# A nanobody against a PapC-like C-terminal domain

The target, a PapC-like C-terminal domain-containing protein from Acetobacteraceae: MAATPLAFAQDRRPHPFMLMNLGPEAVVGVELSPAGEQRYGPSLIGRIELPAGSALHLTPPARFDCIADLRVRFADGRVEEHAREDLCQAQRVLRVPSAPR

The starting binder, a 123-residue nanobody (VHH): QVQLVESGGGLAQAGGSLRLSCAASGRTLSTYGFAWFRQPPGKEREFVAAGIWSGGTTYYADSVKGRFTISRDNAKNTVYLQMNSLKPEDTAVYYCAAFPSGNRIFLFQDMYWGQGTQVTVSS

Co-folded model of the target and the binder:
């Protein structure tokens, strides 16, 4: 039997990335959805919080889609969405909040 | 405590290269993570690159990825930033920082900081 296409597709996989909280509010959730599907899973940080002025490196699920929507939830109730992040690029840093306002 | 001293800054032409050094004294840094930050004229200090001591994982700001390389020499207790393909936008004071390992969360207030070295890139 010939090798399946799935063996070939496993050359790309999600990599750890660094999340930097540069804002005044703690990050209380970080969730992923396959791009465009609005199907956010459990928080990558579980029940911990990422304080203001801190960083944490995070590992996405090993078999998650490479192109994903990423949602960051803050302690003050604000939510920030980052559409079509490429989780399979290595050495990435995501700085939140994405823009000062 | 840990003292960090940056060197290797100066004037470069666009497209050129510079290598920054960050020498540590006081304690051996084999169990510390390292980062480079920079402060462009009139702007806030911004992240450039980091190396996590465990596993050797490195991270880069999008603006420098593929052009800059962070590295360390534990025998010399020194961290480097190799800066290639320099652009005028890379003009800034560059700061070295060290953070203690062992914690999952890295608090910026707990970092040791150097005093900075000026990099100026002319067109």
């Amino acid at each position: 039997m010939a090798a399946t296409p799935l063996a070939f597709a496993q050359d790309r996989r999600p990599h750890p990335f660094m999340l930097m909280n540069l804002g005044p509010e703690a990050v209380v959730g970080v969730e992923l959805s396959p791009a465009g599907e609005q199907r956010y899973g459990p928080s990558l940080i579980g029940r911990i919080e990422l304080p203001a002025g801190s960083a944490l490196h995070l590992t996405p699920p090993a078999r998650f889609d490479c192109i994903a929507d990423l949602r960051v939830r803050f302690a003050d109730g604000r939510v920030e969405e980052h559409a079509r992040e490429d989780l399979c690029q290595a050495q990435r840093v995501l700085r939140v909040p994405s823009a000062p306002r | 405590q840990v003292q960090l001293v940056e060197s290797g800054g100066g004037l470069a032409q666009a497209g050129g290269s510079l290598r920054l050094s960050c020498a540590a004294s006081g304690r051996t840094l084999s169990t510390y993570g390292f980062a480079w930050f920079r402060q462009p004229p009139g702007k806030e200090r911004e992240f450039v690159a980091a190396g996590i001591w465990s596993g050797g994982t490195t991270y880069y700001a999008d603006s420098v990825k593929g052009r800059f390389t962070i590295s360390r020499d534990n025998a010399k207790n020194t961290v480097y930033l190799q800066m290639n393909s320099l652009k005028p936008e890379d003009t800034a004071v560059y700061y070295c920082a060290a953070f203690p390992s062992g914690n999952r969360i890295f608090l910026f207030q707990d970092m040791y900081w150097g005093q900075g070295t000026q990099v100026t890139v002319s067109s």

The site combined target strand residues, notably Phe17, Met18, Met20, Gly53 through Leu58 and Val93, with loops around Pro16, Ile48 through Pro51 and Ala90 through Arg92. The binder's CDR3 paired backbone to backbone with target Gly53 and Ala55, while its CDR2 and nearby framework covered the surface around target Met18, Gln91 and Val93.

Residues are numbered sequentially along each chain, not by an antibody scheme. All structures and binding outcomes here were computed, and none was checked by experiment. Each step was compared with the parent sequence, meaning the best design up to that point.

## The CDR3 backbone pairing and the Tyr59 patch

Step 1 was F106V/F108N, and predicted binding fell sharply. Binder Phe106 had made a backbone hydrogen bond with target Ala55. Binder Phe108 had made another with Gly53 while resting against target Met20, Leu22 and Gly53 through Ala55. The variant could not be placed reliably on the target. A small, polar asparagine seemed ill suited to that largely nonpolar surface, although the two replacements were not separated.

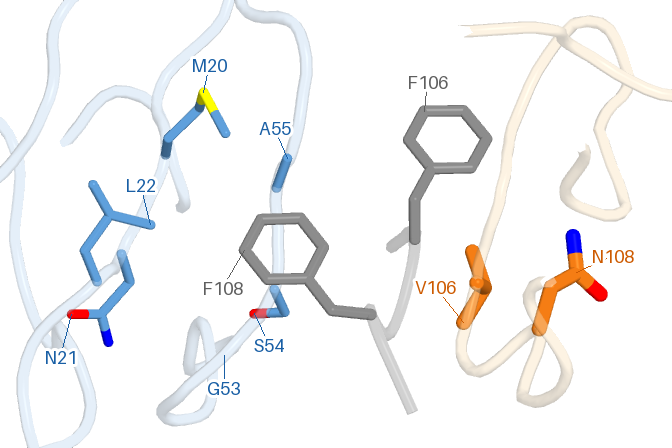
F106V/F108N laid onto the parent's pose near target Met20, Leu22 and Ala55, with old side chains gray, new ones orange and target residues blue. Here and below, any dashes link polar atoms that lie close in one sampled model; the text goes by what most predictions agree on, which may be fewer bonds.

In step 2, one would expect Y59F/F106R/L107P/F108Y to bind far more weakly than the parent sequence. Binder Tyr59 had touched target Phe17, Met18, His57, Gln91 and Val93, and had hydrogen-bonded to His57. Phenylalanine kept the ring but lacked the hydroxyl. Proline, replacing the leucine against target Pro51, would also have constrained CDR3 between its two backbone bonds. No dependable complex emerged to distinguish these effects.

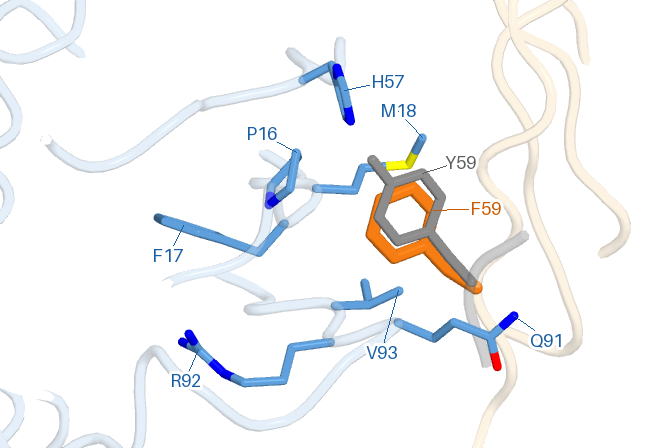
Y59F with target Phe17, Met18, His57, Gln91 and Val93.

Scoring Y59L/F106Y in step 3 suggested much poorer binding. Leucine offered neither the flat ring nor the hydroxyl of binder Tyr59, while tyrosine enlarged the residue paired with target Ala55. Both changes looked modest, yet the binder's position became uncertain, and either could have been responsible.

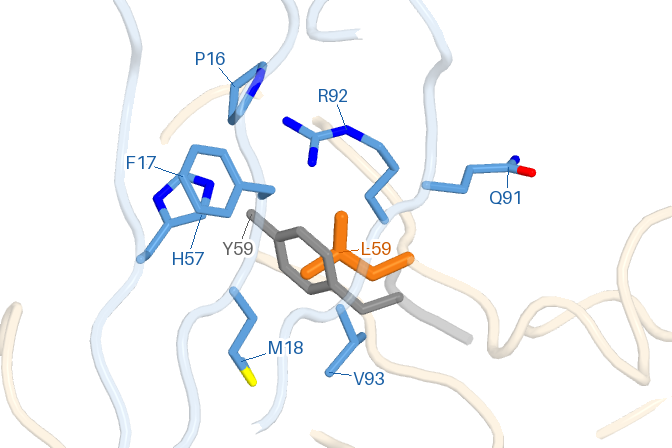
Y59L with target Phe17, Met18, His57 and Val93.

The step 4 variant, A50P/T58L/I105N/F108Y, showed a large loss in predicted affinity and had no convincing bound arrangement. Leucine could not reproduce a side-chain hydrogen bond from binder Thr58 to target Gln91, and asparagine put a polar group where binder Ile105 had met target Leu50 and Pro51. Proline replaced an alanine that had grazed target Met18, and binder position 108 gained a hydroxyl. Any of these might have contributed.

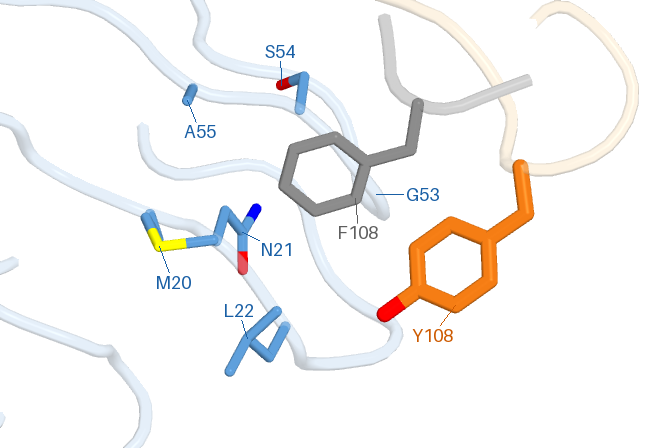
F108Y laid onto the parent's pose near target Met20, Leu22 and Gly53.

## CDR2 around target Pro16, Met18 and His57

In step 5, T57L likely made the nanobody a tighter binder. Binder Thr57 had made no consistent contact, whereas the longer leucine just reached target Pro16 and His57. Binder Phe106 also gained contact with target Leu56. This single replacement plausibly extended the nonpolar edge of the interface, and it was carried forward.

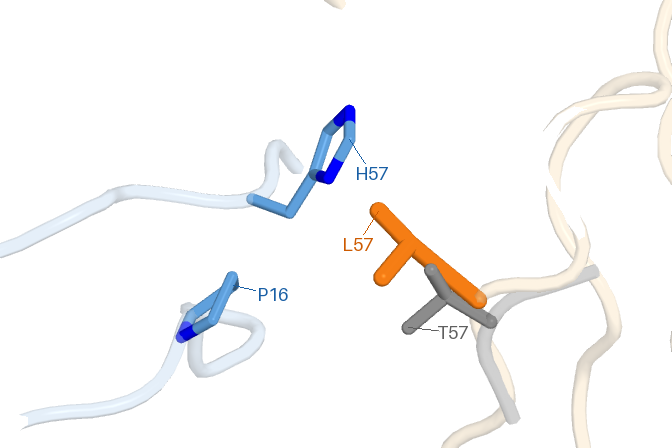
T57L with target Pro16 and His57.

For step 6, the model indicated that A50E/I52V/Y59R/F106P greatly weakened the interface, leaving no trustworthy placement. Charged side chains replaced binder Ala50 and Tyr59, both beside target Met18, and valine shortened the Ile52 side chain that had met target His57. Proline at binder position 106 also lacked the backbone NH used in strand pairing. These liabilities could not be ranked.

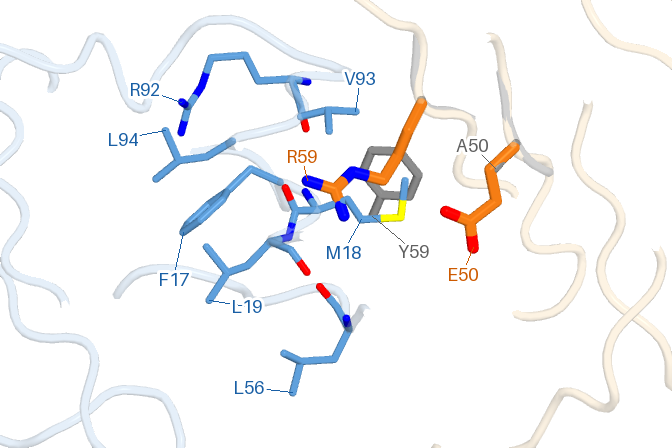
A50E/Y59R laid onto the parent's pose near target Phe17, Met18 and Val93.

## Along CDR3

After S101K/F106I in step 7, predicted binding improved. Binder position 101 made no lasting contact as either serine or lysine. Ile106 kept the backbone bond with target Ala55 but gave up the phenylalanine's packing against Ala55 and Leu56, while binder Leu57 settled more firmly against target Pro16. Isoleucine favors extended backbones and may have steadied the pairing, though its contribution was not isolated. Both replacements entered the parent sequence.

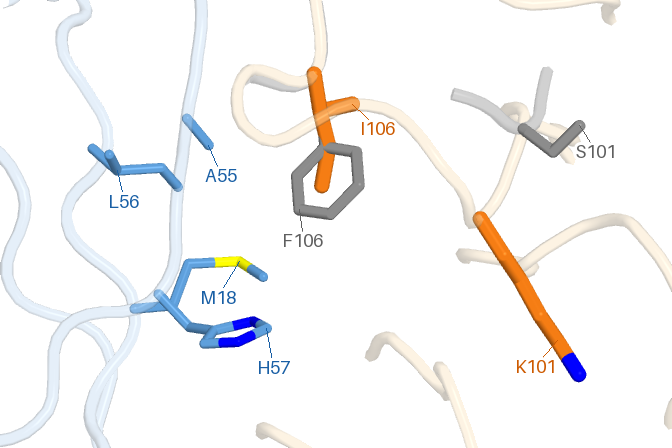
S101K/F106I with target Met18, Ala55, Leu56 and His57.

One would expect R104L/Q109E, step 8, to bind more weakly. Binder Arg104 had only skimmed target Ile48, Ala55 and Leu56. Leucine made fuller contact with Ile48 and Leu56, and binder Phe37 reached target Met20, while position 109 stayed out of contact. The contacts did not explain the loss. Both replacements made the binder's net charge more negative, which may have mattered.

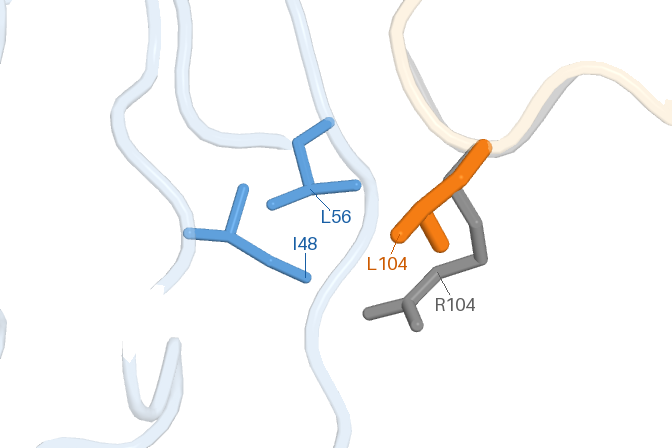
R104L with target Ile48 and Leu56.

Scoring F108S in step 9 pointed to far poorer binding, with no reliable docking arrangement. Serine could in principle still make the backbone bond with target Gly53, but it could not cover Met20, Leu22 and the neighboring strand. As a lone replacement, it gave direct evidence that the binder's Phe108 side chain mattered, probably by burying that surface.

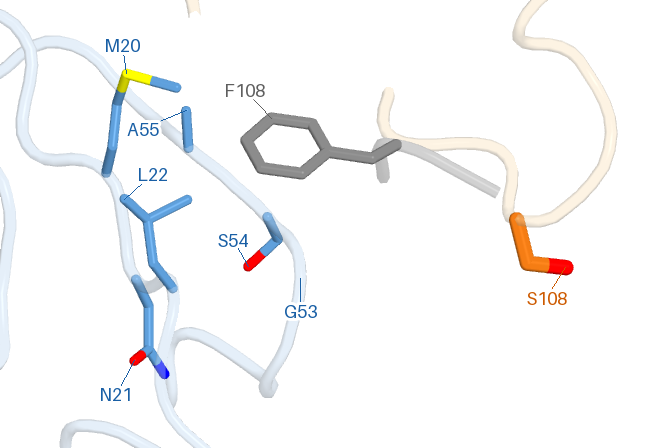
F108S laid onto the parent's pose near target Met20, Leu22 and Ala55.

Step 10, L29I/L107H, gave essentially no change in computed affinity. Binder position 29, in CDR1, stayed clear of the target, and His107 lay against target Pro51 as leucine had. Added contacts from binder Phe37, Ile52 and Arg104 to target Met20, His57 and Ile48, respectively, brought no evident benefit. The parent sequence was retained.

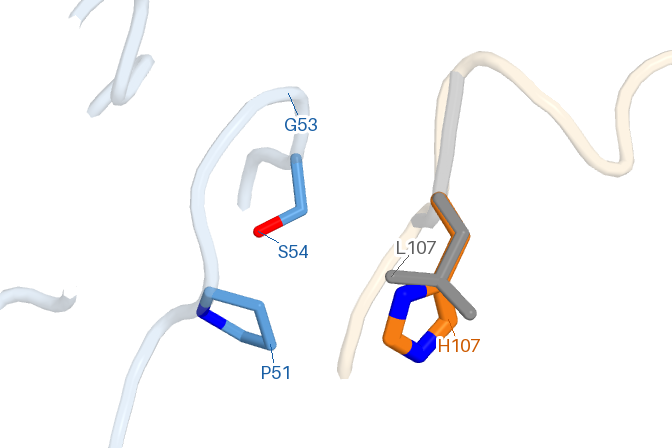
L107H with target Pro51, Gly53 and Ser54.

In step 11, P100D/M111L likely left the binder neither tighter nor looser. Neither CDR3 position touched the target consistently before or after, which probably explained the tolerance. Binder Ile52 and Arg104 again picked up target His57 and Ile48, and the parent sequence again stood.

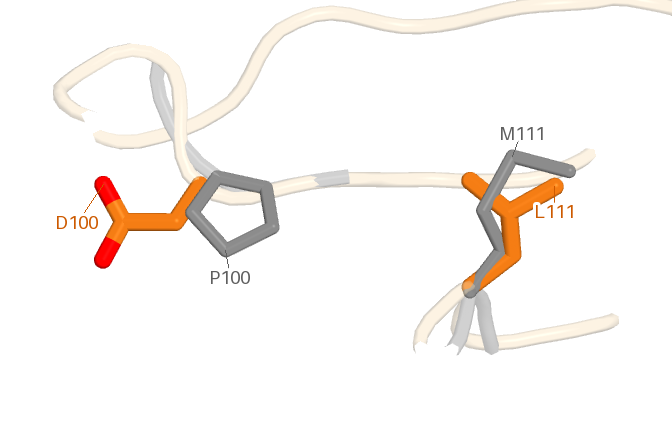
P100D/M111L, with no target residue close enough to be drawn.

In step 12, the model indicated that I106P severely weakened the interface. Proline, having no backbone NH, lost the bond with target Ala55 and only brushed Gly53 and Ser54. Binder Ile105 took over the Ala55 bond but left target Leu50 and Pro51, as though CDR3 had slipped by one residue. Binder Tyr59 also lost target Val93. New framework contacts with target Met18 and Gln91 did not compensate.

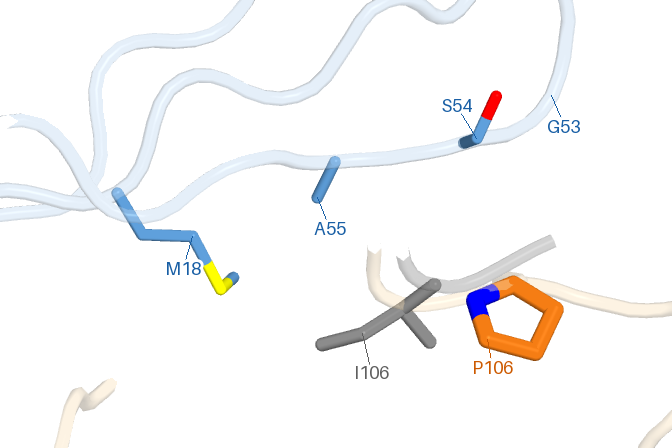
I106P with target Met18, Gly53, Ser54 and Ala55.

Predicted binding after L107H alone, step 13, was about the same, and the replacement was not kept. Histidine preserved the contact with target Pro51, and binder Arg104 gained Ile48. Position 107 apparently accepted either an aliphatic chain or a polar ring against the proline.

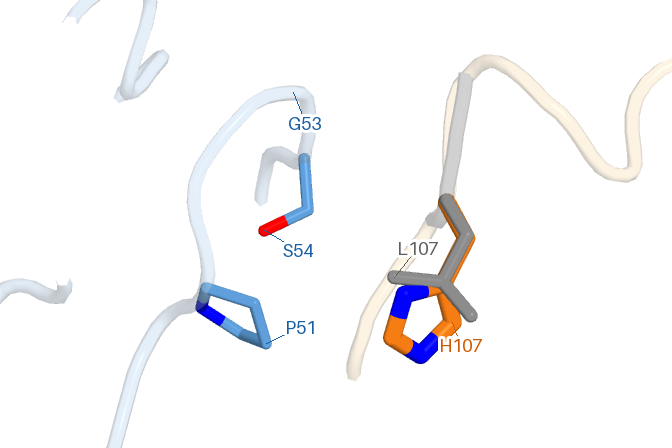
L107H alone with target Pro51, Gly53 and Ser54.

## CDR2 and CDR3 across the target's strands

One would expect the step 14 variant, A50L/G55L/P100D/L107H, to bind more tightly. Binder Leu50 now lay against target Met18, and binder Leu55 lightly touched target His57, where alanine and glycine had made no stable contact. Asp100 remained away from the target, His107 stayed on target Pro51, and Phe108 lost target Leu22. Because P100D and L107H had appeared in neutral variants, the two CDR2 leucines were the likelier source of the gain. All four replacements were carried forward.

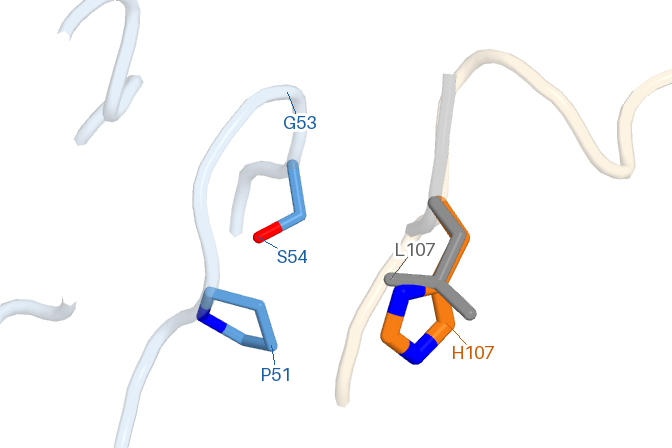
L107H with target Pro51, Gly53 and Ser54.

Scoring L55V/Y59E/I106Y/F108I in step 15 suggested much poorer binding, and the complex could not be modelled with confidence. The variant removed the binder's rings at 59 and 108, putting a carboxylate beside target Phe17, Met18 and Val93. It also shortened binder Leu55 and enlarged Ile106. Losing two broad contacts at once was a plausible cause.

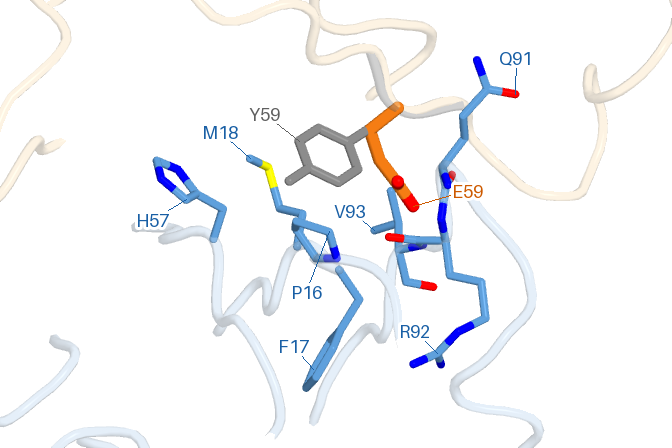
Y59E laid onto the parent's pose near target Phe17, Met18 and Val93.

Step 16, L50I/I105L, produced a large loss in predicted affinity. Binder Ile50 still met target Met18, Leu105 kept target Leu50 and Pro51 and added Leu56, and Ile106 gained packing against target Ala55. However, the backbone bond between binder Tyr60 and target Gln91 disappeared. Moving a side-chain branch may have shifted the fit enough to break it, although neither replacement was tested alone.

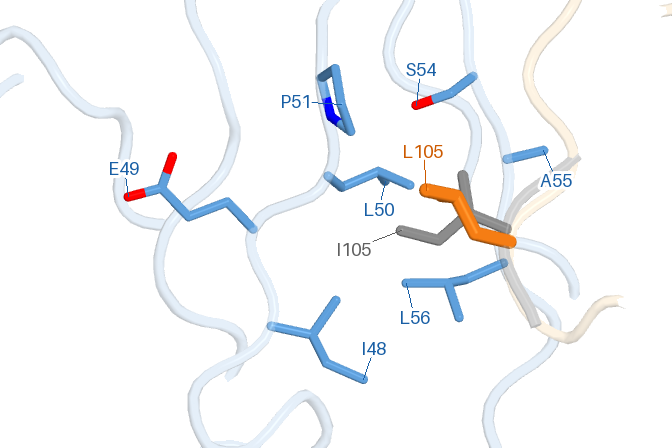
I105L with target Leu50, Pro51 and Leu56.

In step 17, L55A/I106L likely made a looser binder. Alanine at binder position 55 gave up the light contact with target His57. Leu106 kept its backbone bond with target Ala55, and binder Phe108 regained target Leu22. The lost CDR2 contact, or leucine's weaker preference for a strand conformation, might have accounted for the decline.

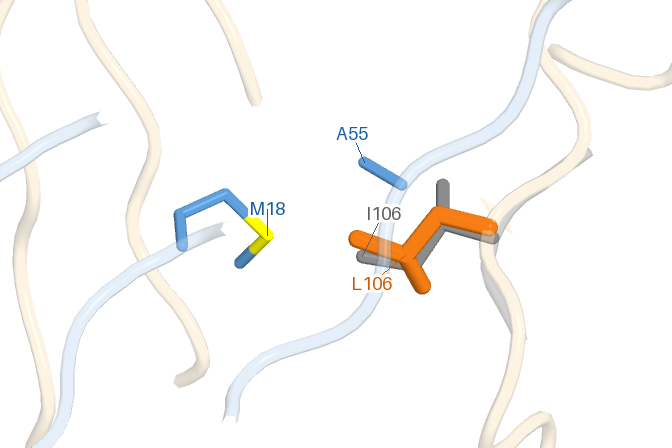
I106L with target Met18 and Ala55.

In step 18, the model indicated that Y59Q/I106Y greatly weakened the interface, with no credible bound structure. Glutamine could form hydrogen bonds but lacked the ring that binder Tyr59 had spread across target Phe17, Met18, His57, Gln91 and Val93. As in steps 3 and 15, tyrosine at binder position 106 accompanied the loss of Tyr59, so their effects remained entangled.

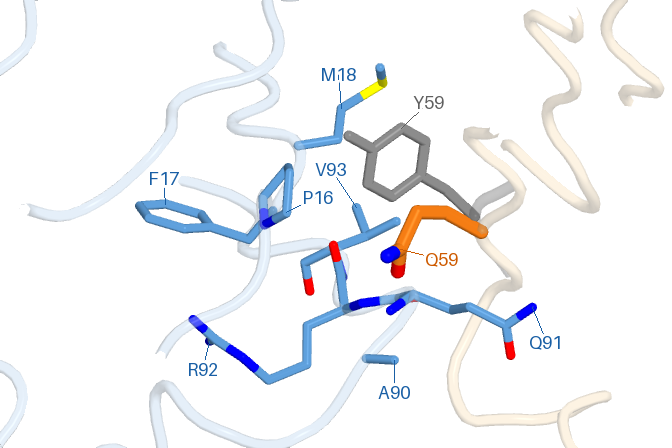
Y59Q laid onto the parent's pose near target Phe17, Met18, Gln91 and Val93.

## The assembled interface

The best design came from step 14 and carried A50L/G55L/T57L/P100D/S101K/F106I/L107H. It was predicted to bind far better than the starting nanobody, with a confidently modelled interface.

Its sequence: QVQLVESGGGLAQAGGSLRLSCAASGRTLSTYGFAWFRQPPGKEREFVALGIWSLGLTYYADSVKGRFTISRDNAKNTVYLQMNSLKPEDTAVYYCAAFDKGNRIIHFQDMYWGQGTQVTVSS

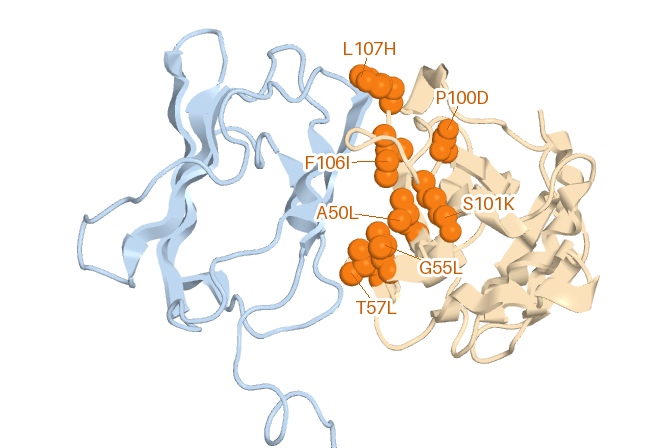
The whole final complex, with the target pale blue, the binder pale orange and side chains that differ from the start shown as orange spheres.

## What this target wants from a binder

The predictions favored a CDR3 paired with target Gly53 and Ala55 through the backbones of binder positions 108 and 106. They favored phenylalanine at 108, covering target Met20, and a residue able to keep the pairing at 106, with isoleucine in the best design. Binder Ile105 covered target Leu50 and Pro51, Arg104 met Ile48 and Leu56, and position 107 accepted leucine or histidine.

In CDR2, the predictions favored keeping Tyr59, although it was never replaced alone, and adding nonpolar reach. Leucine at 57 had the clearest support, and leucines at 50 and 55 had joint support. Binder Phe47 covered target Met20 and Val93, while Thr58, Tyr60 and Lys65 hydrogen-bonded to the target loop at Ala90 and Gln91.

The predictions argued most directly against proline at binder position 106 and a small polar residue at 108. They also cautioned against changes that disturbed the backbone bond from binder Tyr60 to target Gln91, even when those changes added nonpolar contacts.